User: The target is a glutaredoxin domain-containing protein from Bacillales.

Target sequence: MAQAIVYSSTNCGFCKQLKTYLEEQNISYDERNIDENEAYREELARLGMMSVPLTLIGEKQILGFNPNRIKKALAALEAAE

Starting binder: SPSLDEIYRYIYERAREEVSPERAERIAEAVFAQAVAMAFEGGGVPYDDVDDLSDAEERLYDELLDRALQLLQ

A model of the two together, with the target as the first chain:
């Protein structure tokens, strides 16, 4: 099971930066590109957002690129496991 | 479409409904900086300098960021 789910789009600079950060930190993630599958766009809307990137870690949602919040969410997830 | 100043004011006023003026200013500045960077692919990735956000403040931040991005369209 991946540590994160990432909603992304094609030609999204912040999406690329986020994925690079996750890979550099050895954080596993599943990517859901909203341009490749409309169901992913519908999922994003149900989560209350219209923008990407959106990162899901445990119960936390993080819009945009926010390494401190990602680290905090992962620490909380690992403590709960 | 609204100006950048109008967007910042909107973000600040919305944050002020939930938190103190000082906290609202810090959140609004961080949201605005990230929104502009995301919308225009400007300089480096803004670091969220509002440390120790509560769960409610994290939701507020993301709500405001999502809205700011829509307004910048």
């Amino acid at each position: 099971m991946a540590q994160a789910i990432v909603y992304s789009s094609t030609n999204c600079g912040f999406c690329k930066q986020l994925k690079t950060y996750l890979e550099e930190q050895n954080i596993s993630y599943d990517e859901r590109n909203i341009d490749e599958n409309e169901a992913y766009r519908e999922e994003l809307a149900r989560l209350g957002m219209m923008s990407v990137p959106l990162t899901l870690i445990g119960e936390k949602q993080i819009l945009g690129f926010n390494p401190n919040r990602i680290k905090k969410a992962l620490a909380a997830l690992e403590a709960a496991e | 479409s609204p100006s950048l100043d109008e967007i910042y004011r909107y973000i600040y006023e919305r944050a002020r409904e939930e938190v103190s003026p000082e906290r609202a200013e810090r959140i609004a500045e961080a949201v605005f900086a990230q929104a502009v960077a995301m919308a225009f692919e400007g300089g480096g990735v803004p670091y969220d300098d509002v440390d120790d956000l509560s769960d409610a403040e994290e939701r507020l931040y993301d709500e405001l960021l999502d809205r700011a991005l829509q307004l910048l369209q």

Expert: All structures and outcomes here are a model's predictions, with no experimental check.

User: The first trial makes Q34Y, A37T and D66L in the binder. What happens?

Expert: The variant is predicted to bind much worse than the start. The binder's Asp66 hydrogen-bonds to the target's Ser51 and the backbone of Met50 and Ser51, which leucine cannot do with its side chain. Binder Tyr34 keeps the bond to target Phe65's backbone, and binder Thr37 still meets target Phe14. The lost bonds at position 66 are a plausible cause, though the substitutions are not separated.

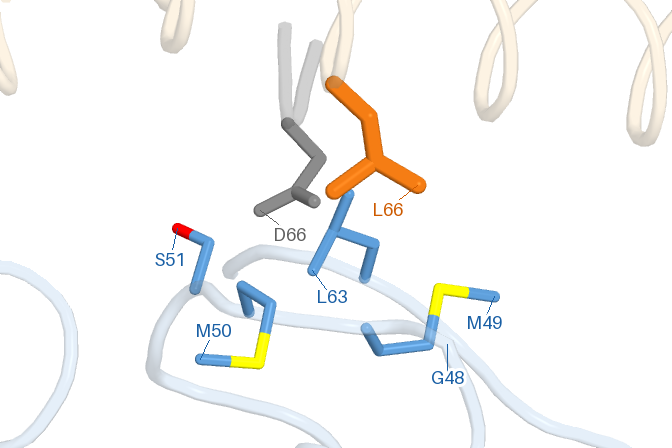
D66L near target Met49, Met50, Ser51 and Leu63, with the old side chain gray, the new one orange and target residues blue. Only one of the repeated predictions is pictured each time, with dashes for its possible hydrogen bonds; a bond that most other predictions lack is treated as absent in the text.

User: What about G42L alone?

Expert: It is more likely to bind, by the model, and becomes the running best. The binder's loop residue Gly42 has no stable contact with the target, and leucine only grazes target Phe14. So little contact hardly explains the gain; replacing a flexible glycine may steady the loop.

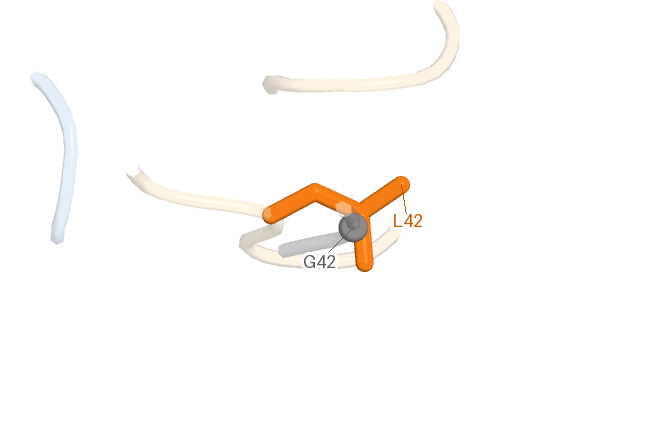
G42L, with no target residue near enough to be drawn.

User: How do E41N, D48Y and Q70A do on top of that?

Expert: Predicted binding is far worse. In the binder's loop, Asn41 gains hydrogen bonds to the backbone of target Asn11 and Gly13, and Tyr48 bonds to target Asn66. On the third helix, binder Gln70 rests against target Met50, which alanine scarcely reaches. That loss may matter, but the contacts do not single out a cause.

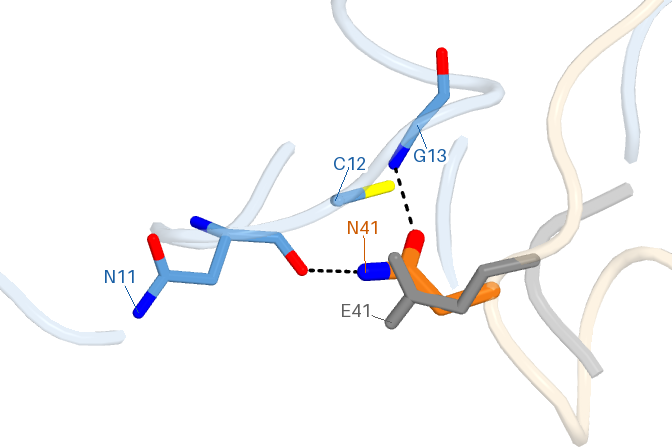
E41N beside target Asn11, Cys12 and Gly13.

User: And E41F, G44Y and D55L?

Expert: This variant is less likely to bind than the running best, by the model. The binder's new loop aromatics only skim the target, Phe41 at Asn11 and Tyr44 at Phe14 and Gln17. Binder Leu55 still touches target Lys60 but cannot form aspartate's salt bridge. The trial may be giving up a charge pair for little in return.

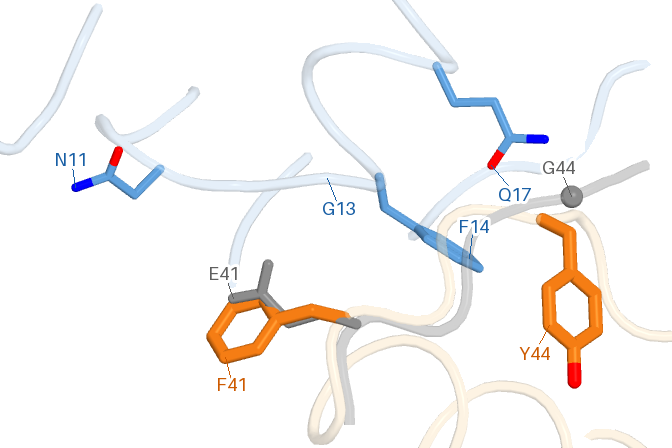
G44Y and E41F near target Asn11, Gly13, Phe14 and Gln17.

User: What does D66F do by itself?

Expert: It is predicted to bind much worse. The binder's Phe66 lies against target Met50, but the hydrogen bonds to Met50 and Ser51 vanish, as do its contacts with Met49 and Leu63. Nearby, binder Asp62 loses its hold on target Leu63. This isolates position 66, and suggests that the site needs a small hydrogen-bond acceptor despite its greasy surroundings.

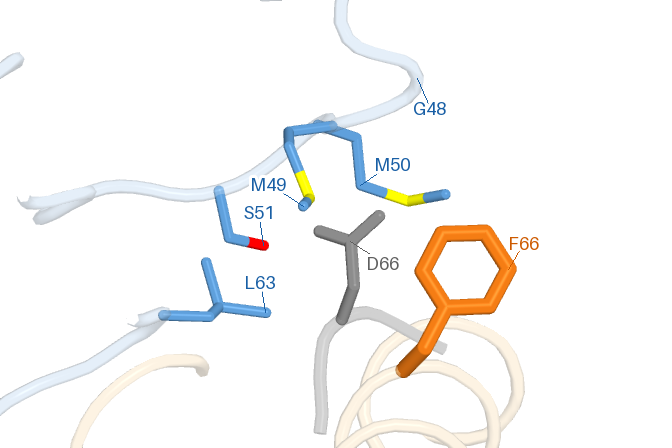
D66F among target Gly48, Met49, Met50, Ser51 and Leu63.

User: How does the binder fare with G43L, V45A and E63A?

Expert: It is predicted to bind better, so all three join G42L in the running best. Binder Leu43 settles against target Gly13 and Phe14, where glycine makes only a faint contact, and binder Glu41 gains a hydrogen bond to Gly13's backbone. Binder Ala45 gives up a marginal touch on target Gln17, while position 63 stays at the fringe of target Met49. Leucine covering the aromatic ring is an appealing explanation, though it is not tested alone.

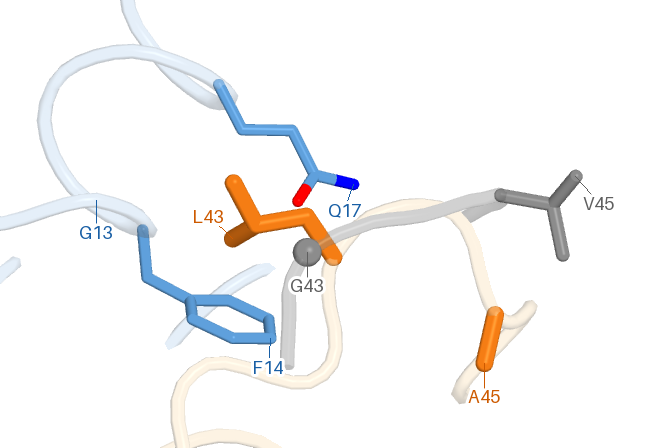
G43L and V45A near target Gly13, Phe14 and Gln17.

User: What comes of L42I, E58K and D66Q?

Expert: By the model, binding becomes much less likely. The variant cannot be placed reliably, so only the old contacts can guide us. Binder Glu58 forms salt bridges with target Lys60, Arg69 and Lys72, which lysine would be expected to repel. Glutamine at binder position 66 is neutral and longer than the aspartate that bonds to target Ser51. Either could outweigh the subtler change in the loop.

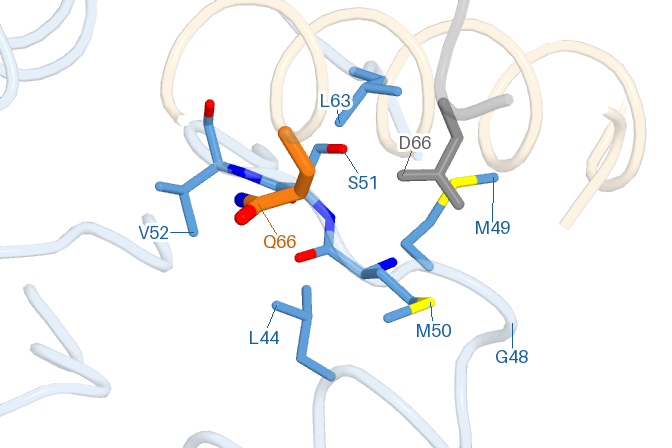
D66Q laid onto the earlier design's pose, near target Met49, Met50, Ser51 and Leu63.

User: What about L43F, G44A and Y47L in the binder's loop?

Expert: Predicted binding is about the same, and the running best stands. Binder Phe43 keeps target Phe14 but loses Gly13, and binder Glu41's bond to Gly13 goes too. Binder Tyr47 lies against target Phe14 and Phe65, whereas leucine just brushes Phe65. Binder Ala44 makes no lasting contact. The loop seems to tolerate some reshuffling of its hydrophobic side chains.

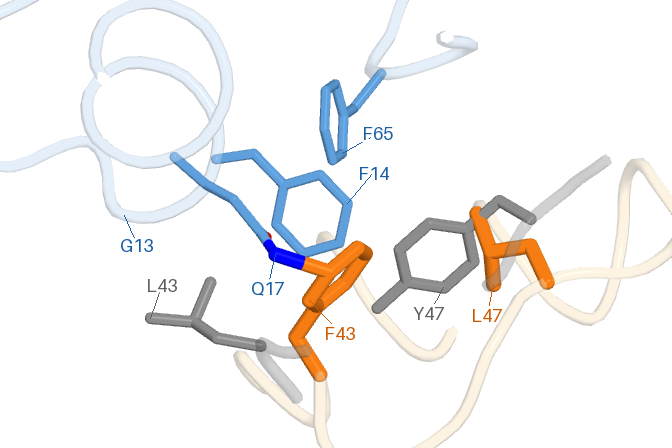
L43F and Y47L with target Gly13, Phe14, Gln17 and Phe65.

User: Does D51H change anything?

Expert: The design is about as likely to bind as before, by the model, and the substitution is not kept. The binder's loop residue Asp51 only grazes target Asn68, and histidine has no consistent contact, so there is apparently little to lose.

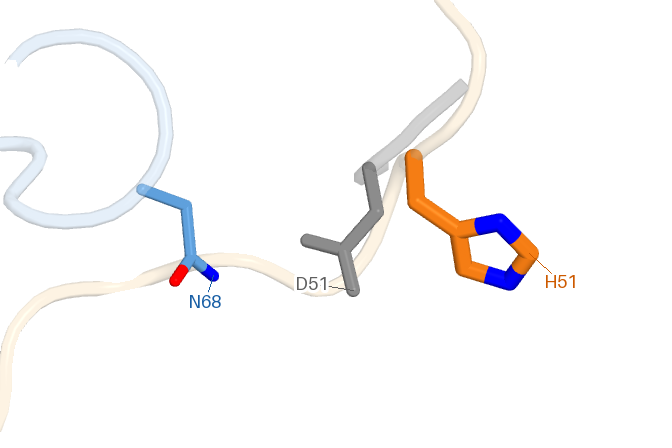
D51H near target Asn68.

User: And E58R alone?

Expert: The model predicts far worse binding and finds no dependable placement for the binder. Arginine puts a positive charge on the third helix where glutamate pairs with target Lys60, Arg69 and Lys72. This single substitution is enough for a large drop, most likely because attraction turns into repulsion.

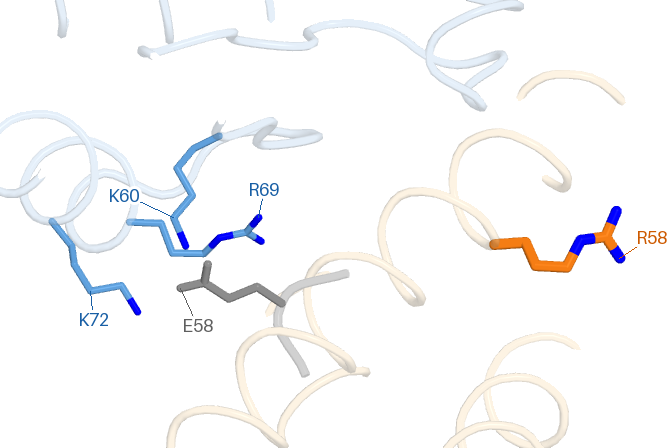
E58R laid onto the earlier design's pose, facing target Lys60, Arg69 and Lys72.

User: What happens with L42G, Y61V and D66V?

Expert: The variant is much less likely to bind, by the model, and its position on the target is uncertain. L42G undoes an earlier gain, and binder Tyr61 has only a light touch on target Arg69 to lose. Valine at binder position 66 cannot accept the hydrogen bonds from target Met50 and Ser51, which probably contributes.

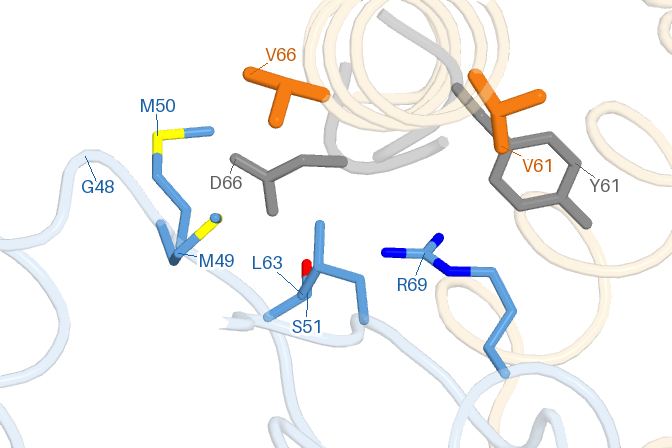
D66V and Y61V with target Met49, Met50, Ser51, Leu63 and Arg69.

User: How about M38F, L65I and D66A?

Expert: They are predicted to make binding much worse, with no trustworthy arrangement of the complex. In the running best, binder Met38 nestles against target Phe14 and Gly64, and binder Leu65 against target Leu63. Both replacements stay hydrophobic but change shape, while alanine strips away binder Asp66's carboxylate. That loss is suspect, but the other substitutions cannot be judged apart from it.

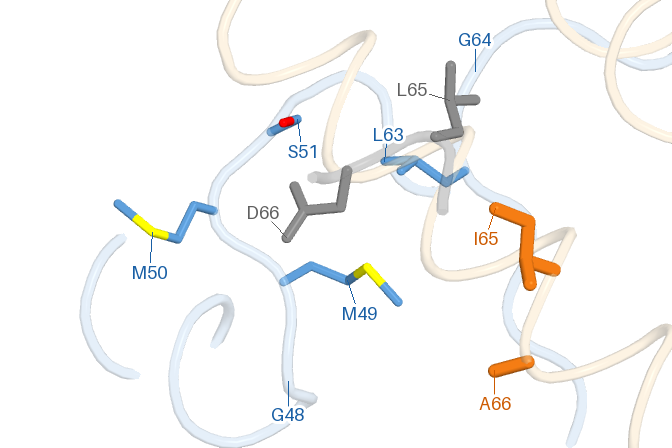
D66A and L65I laid onto the earlier design's pose, near target Met50, Ser51, Leu63 and Gly64.

User: E41Q, E58Q and D66T are all polar replacements. How do they do?

Expert: Predicted binding is again far worse, and the model cannot settle where the binder sits. Each substitution removes a negative charge from the binder: Glu41 bonds to target Gly13's backbone, Glu58 faces the target's basic cluster, and Asp66 bonds to target Met50 and Ser51. Polarity alone seems insufficient for at least one of these positions.

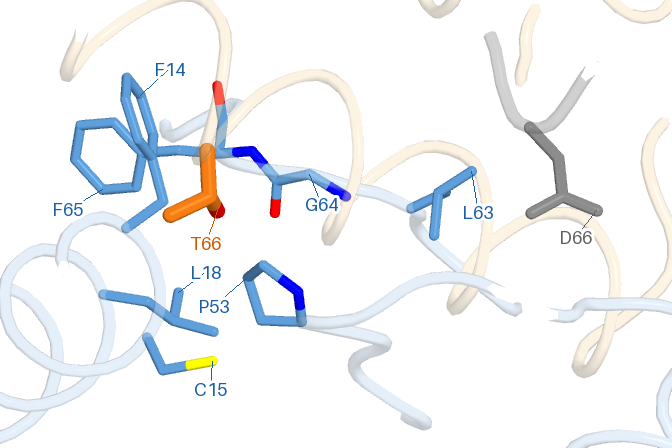
D66T laid onto the earlier design's pose, with target Phe14, Pro53, Leu63, Gly64 and Phe65 among the residues drawn.

User: What about E41N, D48Q and Q70F?

Expert: This combination is predicted to bind worse. Here binder Asn41 merely skims target Gly13 and Phe14, losing glutamate's backbone hydrogen bond, so the bonds asparagine makes in the earlier trial seem to depend on context. Binder Gln48 loses a faint contact with target Asn66, and binder Phe70 still rests on target Met50. The lost bond may contribute, but nothing isolates it.

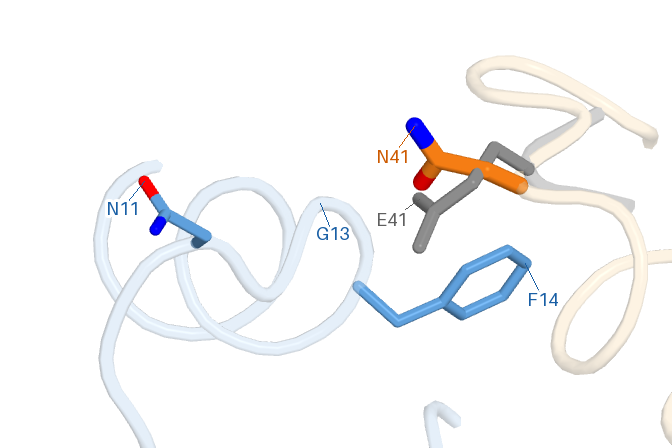
E41N beside target Asn11, Gly13 and Phe14.

User: And A37H, D62G and D66N?

Expert: By the model, the design is far less likely to bind, and it has no reliable docked position. Histidine adds bulk where binder Ala37 meets target Phe14. Binder Asp62 bonds to target Leu63's backbone and pairs with Arg69; glycine removes that side chain and may loosen the helix. Asparagine resembles binder Asp66 without its charge, but this trial cannot show whether it would serve alone.

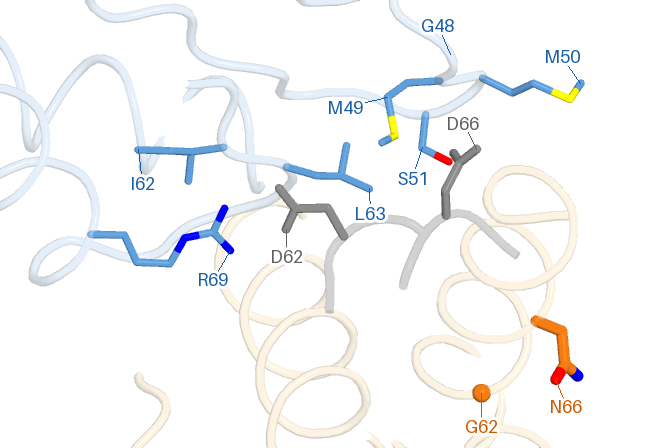
D66N and D62G laid onto the earlier design's pose, near target Met50, Ser51, Leu63 and Arg69.

User: What do Q34M, Y47I and D48P do?

Expert: The variant is predicted to bind better and becomes the running best. Binder Ile47 lies along target Phe65, Asn66 and Pro67, leaving Phe14. The backbone of binder Pro48 hydrogen-bonds to target Asn66, and that of binder Leu43 to target Gln17. In exchange, binder Met34 loses glutamine's bond to target Phe65, binder Leu53 its bond to target Lys72, and binder Glu58 its close fit against target Arg69. Proline may hold the loop in a better-fitting shape, though credit belongs to the set.

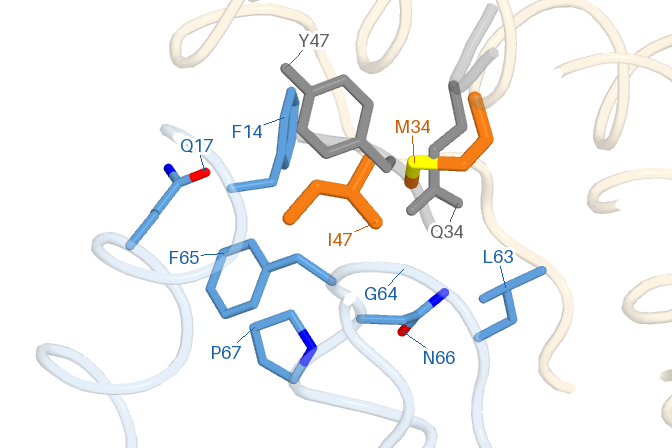
Y47I and Q34M near target Phe14, Gly64, Phe65, Asn66 and Pro67.

User: Which design is best overall?

Expert: That one, carrying Q34M, G42L, G43L, V45A, Y47I, D48P and E63A. It is predicted to bind far better than the start, and the model is confident in its interface.

Final binder: SPSLDEIYRYIYERAREEVSPERAERIAEAVFAMAVAMAFELLGAPIPDVDDLSDAEERLYDALLDRALQLLQ

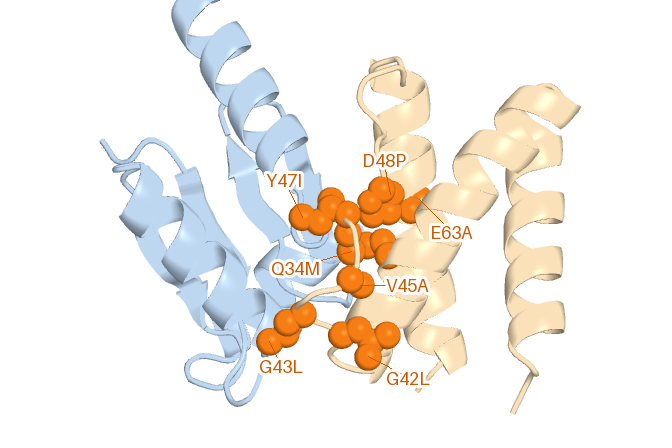
The final complex, with the target pale blue, the binder pale orange and side chains that differ from the start as orange spheres.

User: So what does this target want from a binder?

Expert: The predictions favor an acidic face on the binder's third helix. Asp66 bonds to target Met50 and Ser51, Glu58 pairs with target Lys60 and Lys72, Asp62 engages target Leu63 and Arg69, and Asp55 pairs with target Lys60. Only positions 58 and 66 among these are tested singly. Alongside them, binder Leu65 and Gln70 cover target Leu63 and Met50.

They also favor hydrophobic side chains around the target's aromatic residues: binder Met38 and Leu43 at Phe14, and binder Ile47 at Phe65. The gains all involve the binder's loop, where Leu42 helps on its own and Pro48 and Glu41 add hydrogen bonds to target Asn66 and Gly13.

Above all, the predictions argue against putting a positive charge at binder position 58 or replacing binder Asp66, since every variant that does either is predicted to bind much worse.